A tryptophan on a strand, surrounded by hydrophobic neighbours, was the landmark of the site on the target, the chemotaxis phosphatase CheX-like domain-containing protein from Dethiosulfatarculus sandiegensis. The structures and binding effects described here were all inferred by computation, not observed.

Target sequence: MYFMVPEEMPDLLDERGDDFKGSWFQSNLSANRDSITIKIWAWGPAELARILSANILSCEPEEVEDSDMMDAYGEMLNIVVGSVLTAIDPKGEWQMGLPDSSHVPAEDLGPAFAQAQEHLFYDLEEYPFICGWRLHRK

Starting 86-residue minibinder: SLISDDGGEDDADTDQRILRVIRRNVLANLPQDLLDYWRRTLPELIAAYEALRAAGEADSPEGRKLRRRIRRTRENIAEAEAALAQ

Binder helix 1 lay along the target's strands near that tryptophan, Trp133. Helix 2 met the target's helices around Ile56 and Ile79, and helix 3 reached a polar edge near its Ser58 and Glu60. Each design mutated the running best, initially the starting binder. Mutated residues always belong to the binder, and the partners they touch belong to the target.

## Design 1

N25W replaced an asparagine grazing the target's Ser83, and Y37K a tyrosine resting on Ile56, Glu75 and Ile79. The pair was predicted to be strongly detrimental. Trp25 packed against Ser83, while Lys37 kept only Glu75. Uncovering the isoleucines was a plausible cost, since lysine lacks tyrosine's broad ring.

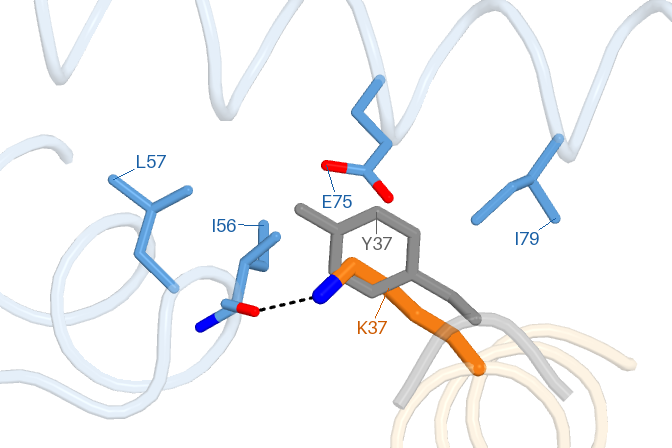
Y37K beside target Ile56, Glu75 and Ile79, with the old side chain gray, the new one orange and target residues blue. Here and below, any dashes link polar atoms that lie close in one sampled model; the text goes by what most predictions agree on, which may be fewer bonds.

## Design 2

D6Q altered a loop residue with no steady partner, L30W a leucine brushing the target's Ile79, and D33V an aspartate packed against it. Predicted affinity fell relative to the running best. Trp30 and Val33 both reached Met76 and Val80, but binder Leu27 left Tyr122 and Phe129. The new hydrophobic packing may have come at a neighbour's expense.

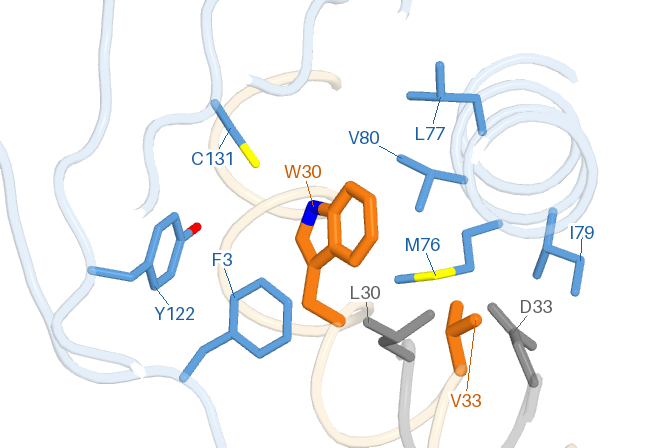
L30W and D33V near target Met76, Ile79, Val80 and Cys131.

## Design 3

I18M changed an isoleucine against the target's Trp94 and Leu135, K65I a lysine skimming Glu63, and T73R a threonine hydrogen-bonded to Ser58. Modelled binding trailed that of the running best. Met18 added Ile36, but Ile65 and Arg73 found no steady partners, and the pose shifted. The short hydroxyl side chain probably suited Ser58 better than arginine.

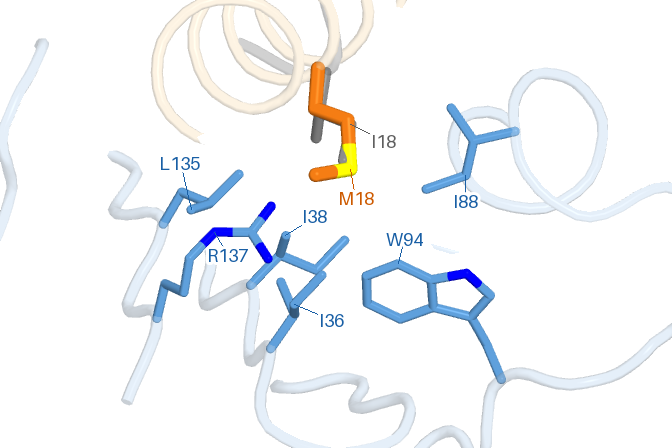
I18M among target Ile36, Trp94 and Leu135.

## Design 4

I22F and V26F enlarged residues that shared the target's Trp133 and touched Ile38 and Cys131, respectively. R69Y replaced an arginine hydrogen-bonded to Leu57's backbone. Compared with the running best, this binder showed essentially no change in predicted affinity. Both phenylalanines reached Ile40, while Tyr69 traded the hydrogen bond for packing on Cys59. Gains and losses may have cancelled.

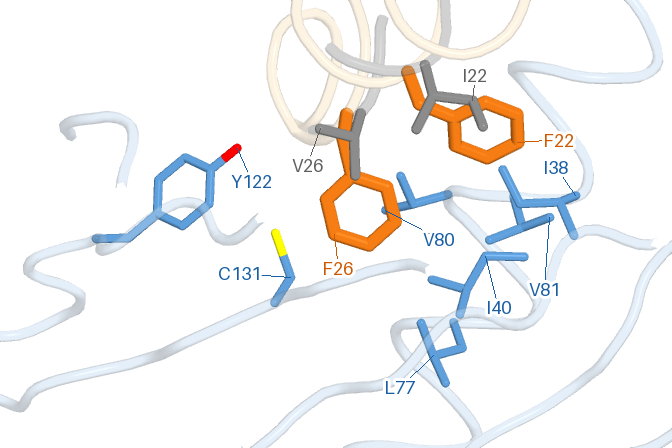
V26F and I22F near target Ile38, Ile40, Val80 and Cys131.

## Design 5

V26F again replaced the valine on the target's Cys131 and Trp133, now with N29R at a hydrogen bond to Ser83 and D33F at a contact with Ile79. The computed verdict was detrimental. Phe26 and Phe33 gained packing, but Arg29 had no steady partner, the pose moved, and binder Leu27 lost Tyr122 and Phe129. As in design 2, a hydrophobic residue at 33 accompanied Leu27's displacement, though the cause was not isolated.

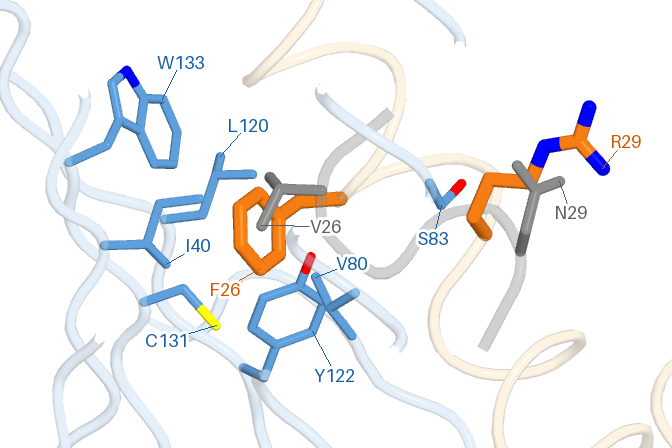
V26F and N29R near target Ile40, Val80, Ser83 and Trp133.

## Design 6

I18V, L19I and R23N all lay in helix 1. Ile18 and Leu19 had shared the target's Leu135, while Arg23 touched Phe3 and Trp133 and formed a salt bridge with Glu118. Predicted affinity fell steeply. The complex could not be placed with confidence, so no contacts could explain the loss. Valine and isoleucine favor helices less than leucine does, which may have contributed.

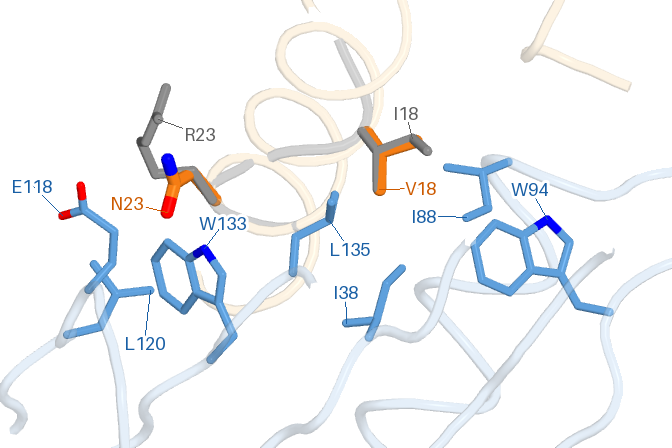
I18V and R23N with target Trp94, Glu118, Trp133 and Leu135.

## Design 7

V21L lengthened a valine on the target's Ala87 and Ile88, and R68Q removed a salt bridge with Glu63. Computed binding resembled that of the running best. Leu21 kept Ile88, and Gln68 hydrogen-bonded to Glu60. This acidic edge apparently could accept a neutral donor in place of a charge.

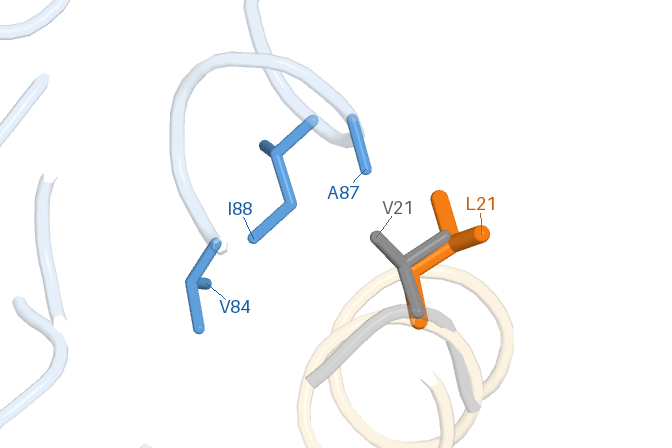
V21L beside target Val84, Ala87 and Ile88.

## Design 8

L19Q replaced the leucine on the target's Gln117 and Leu135, and R23S the arginine engaging Phe3, Trp133 and Glu118. The binder showed a gain in predicted affinity and became the running best, carrying both mutations forward. Gln19 lay against Trp133, which Ser23 only grazed. Binder Ile18, Ile22 and Asn25 picked up Ile88, Val84 and Ala87, respectively. Helix 1 may have settled more comfortably, and the Glu118 salt bridge appeared dispensable.

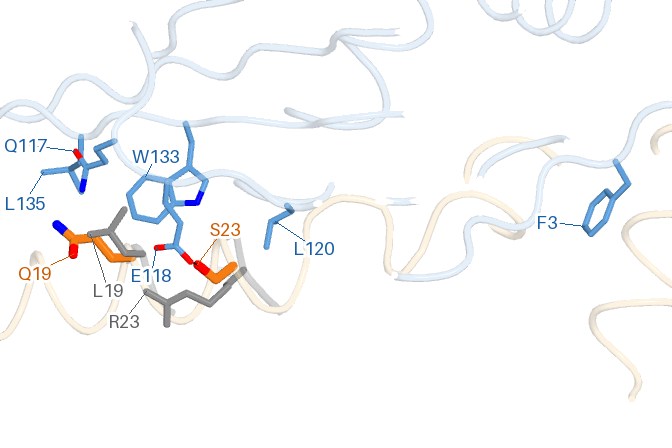
L19Q and R23S near target Gln117, Glu118, Trp133 and Leu135.

## Design 9

D15E lengthened an aspartate salt-bridged to the target's Arg137, Q19L restored leucine beside Trp133, and A28I changed an alanine without steady contacts. The set was predicted to be highly detrimental. The pose shifted, Glu15 lost the salt bridge, Leu19 touched Leu120 and Trp133, and Ile28 remained unpartnered. The longer acid may have disturbed the seating of helix 1.

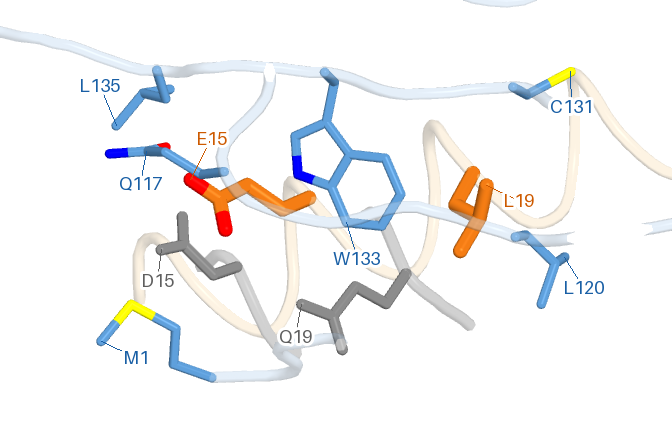
D15E and Q19L near target Leu120, Trp133 and Leu135, with the old binder laid onto the new pose.

## Design 10

L30I changed a leucine now touching the target's Pro6, R72K an arginine salt-bridged to Glu60, and A80M an alanine against Phe3. Expected affinity dropped sharply. Ile30 moved to Val80 and Lys72 kept the salt bridge, but Met80 and binder Pro31 both lost Phe3. Methionine may have been too large to nestle against that target loop.

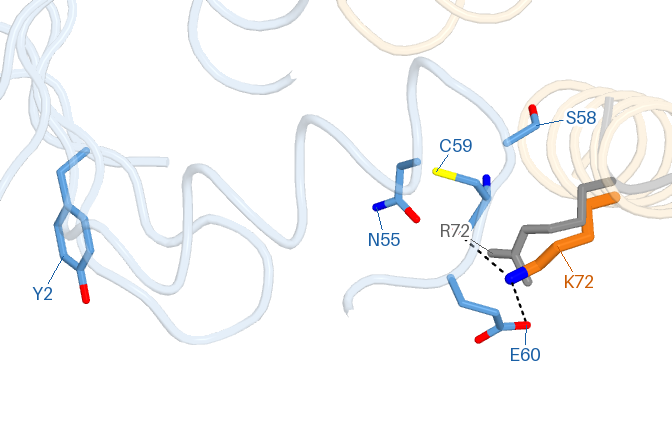
R72K beside target Ser58, Cys59 and Glu60.

## Design 11

W38R replaced a tryptophan packed on the target's Asn55, R69F the arginine bonded to Leu57's backbone, and E75S a glutamate with no steady partner. Modelled binding fell far behind the running best. Arg38 hydrogen-bonded to Asn55 without the ring's packing, and Phe69 made only glancing contacts. Design 4 had tolerated an aromatic at 69, making the lost tryptophan the likelier cause.

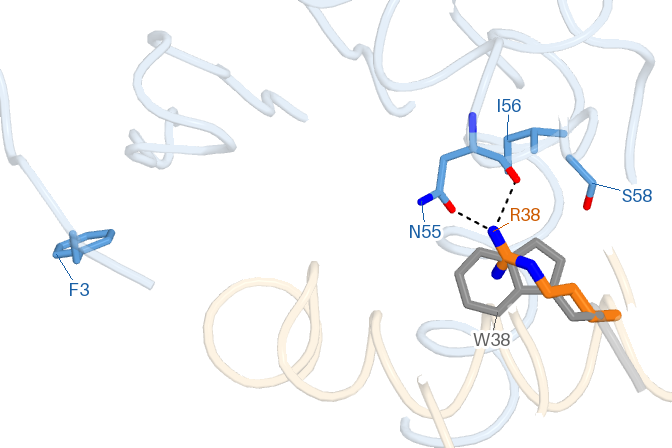
W38R near target Phe3, Asn55 and Ile56.

## Design 12

I22V shortened the isoleucine on the target's Ile38, Val84 and Trp133. V26W enlarged the valine on Val84, Leu120 and Cys131, and L34A trimmed a leucine brushing Met4, Ile56 and Ile79. The binder showed a large loss of predicted affinity. Trp26 reached widely, to Ile40, Leu77 and Val81, but Val22 lost Ile38 and Ala34 had no steady contact. Bulk in one place apparently could not repay trimming elsewhere.

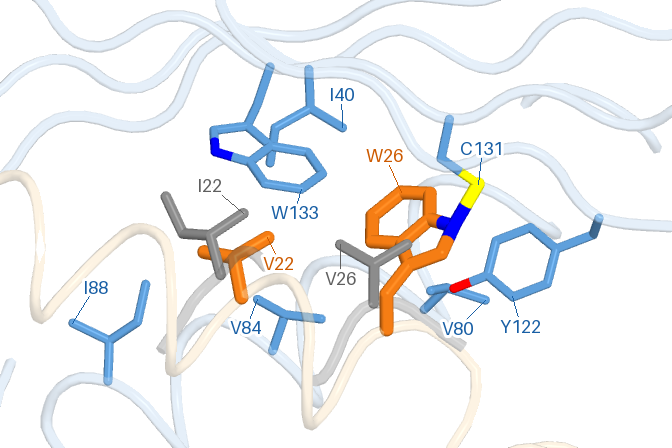
V26W and I22V among target Ile40, Val84, Tyr122 and Trp133.

## Design 13

D15E revisited the aspartate on the target's Leu135 and Arg137, alongside V21F at the contact with Ala87 and Ile88. The computed effect was severely detrimental. Glu15 kept the salt bridge this time but left Leu135, and Phe21 exchanged Ile88 for Val84, which binder Ile22 lost. Both D15E designs thus fared poorly, with or without the bridge, suggesting that fit mattered beyond charge.

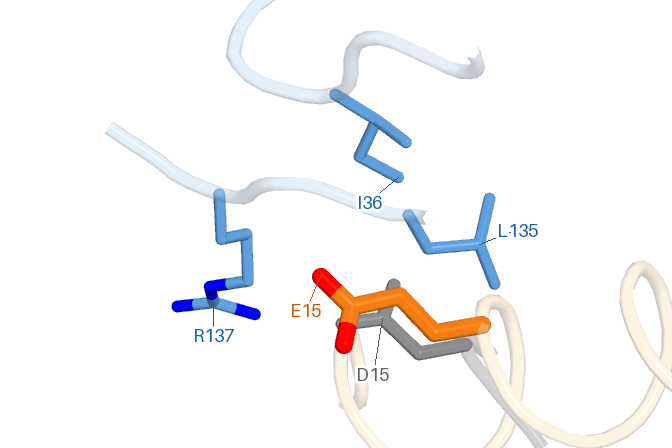
D15E beside target Ile36, Leu135 and Arg137.

## Design 14

L30P replaced the leucine on the target's Pro6, and Y37K again removed the ring covering Ile56, Glu75 and Ile79. Predicted affinity plunged, and no reliable pose emerged. Proline lacks the backbone hydrogen that helices use for bonding, so it may have distorted helix 2, compounding the loss of tyrosine.

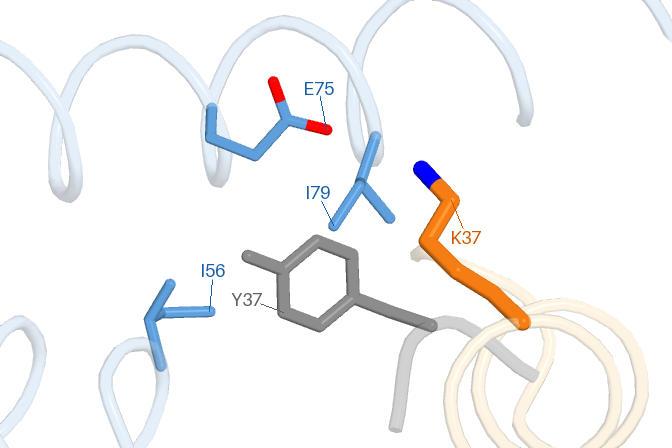
Y37K near target Ile56, Glu75 and Ile79, with the variant laid onto the earlier design's pose.

## Design 15

V26A shrank the valine against the target's Val84, Leu120 and Cys131, while R69Q changed the donor to Leu57's backbone. Computed binding lagged behind the running best. Gln69 preserved the hydrogen bond, but Ala26 only skimmed its surroundings. An underfilled hydrophobic hollow was the likely cost.

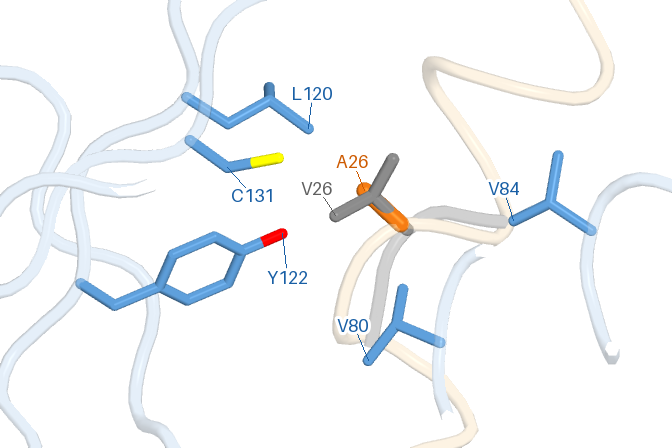
V26A among target Val84, Leu120, Tyr122 and Cys131.

## Design 16

I18L reshaped the residue on the target's Ile88 and Leu135. E75A removed an unpartnered glutamate, and E79A one grazing Met1, Tyr2 and Phe3. The binder showed a loss of predicted affinity. Leu18 kept the same partners and neither alanine made steady contact, so the contacts left this result unexplained.

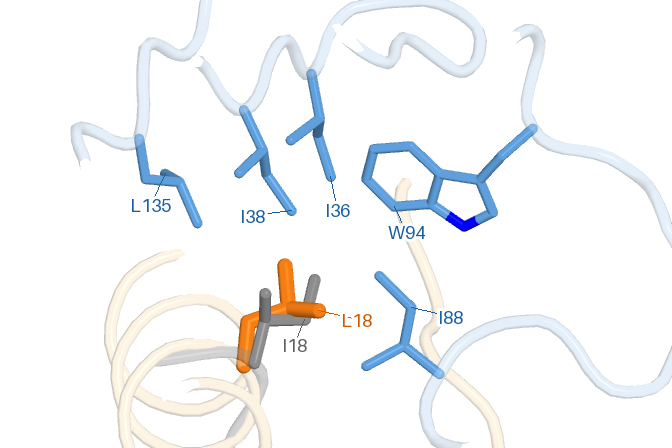
I18L near target Ile88, Trp94 and Leu135.

## Design 17

L30W enlarged the leucine on the target's Pro6, E79D shortened the glutamate near Tyr2 and Phe3, and A83M extended an alanine on Phe3. The set was predicted to be strongly beneficial, and all three mutations entered the new running best. Trp30 bridged Pro6 to Ile56, Met76, Ile79 and Val80. Met83 covered Phe3 and Val5, while Asp79 remained marginal.

Joining the target's N-terminal loop to its helices through hydrophobic packing plausibly helped. L30W had accompanied a predicted loss in design 2, with different companions and a different set of partners, so it could not take sole credit.

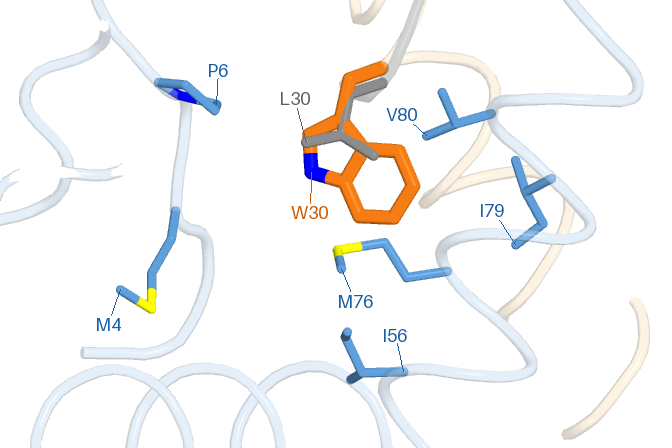
L30W among target Pro6, Ile56, Met76, Ile79 and Val80.

## Design 18

P31W replaced a proline on the target's Phe3 and Val5, and A80L the alanine on Phe3. Expected affinity fell markedly. The pose shifted, Trp31 moved to a patch including Leu52, Met76 and Phe129, and Leu80 had no steady partner. As with Met80, a larger side chain lost Phe3, suggesting that this loop needed compact partners here.

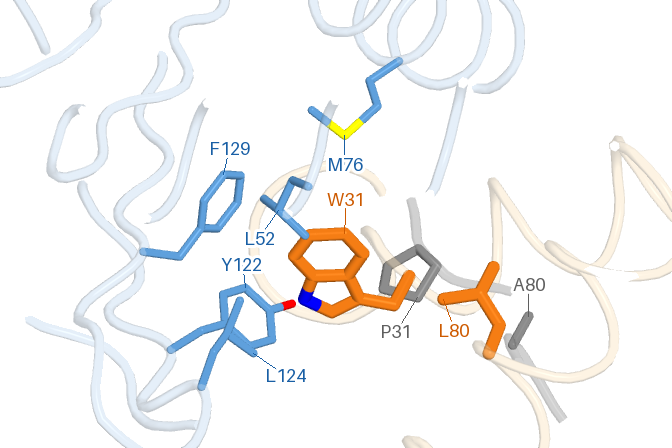
P31W and A80L with target Leu52, Met76, Tyr122 and Phe129, the old binder laid onto the new pose.

## What the predictions favor

Design 17 was the overall best, combining L19Q, R23S, L30W, E79D and A83M. It had a confidently modelled interface and was predicted to bind far better than the start.

Final sequence: SLISDDGGEDDADTDQRIQRVISRNVLANWPQDLLDYWRRTLPELIAAYEALRAAGEADSPEGRKLRRRIRRTRENIADAEAMLAQ

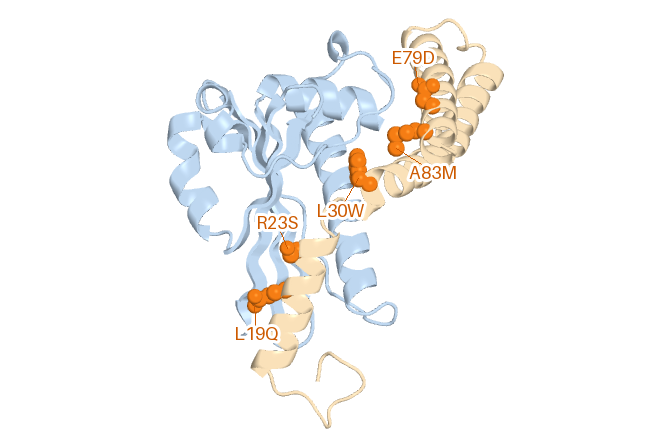
The final complex, with the target pale blue, the binder pale orange and side chains that differ from the start as orange spheres.

Because mutations came in groups, the preferences at single positions remain inferences. Along the target's strands, the predictions favor binder Asp15 facing Arg137, branched hydrophobics at 18, 21, 22, 26 and 27, and polar Gln19 and Ser23 near Trp133 and Glu118. Against the target's helices, they favor aromatic rings at binder 30, 37 and 38, with Asp33 retained. The target's N-terminal loop suits compact Pro31 and Ala80, with Met83 reaching across Phe3 and Val5. Its polar edge, from Leu57's backbone to Glu63, suits hydrogen-bond donors at binder 68, 69, 72, 73 and 76.

The predictions argue against replacing the rings at 37 and 38 with charged chains, lengthening Asp15, shrinking 22 or 26, putting proline at 30, or enlarging 31 and 80. They favor added bulk only where the neighbouring contacts survive it.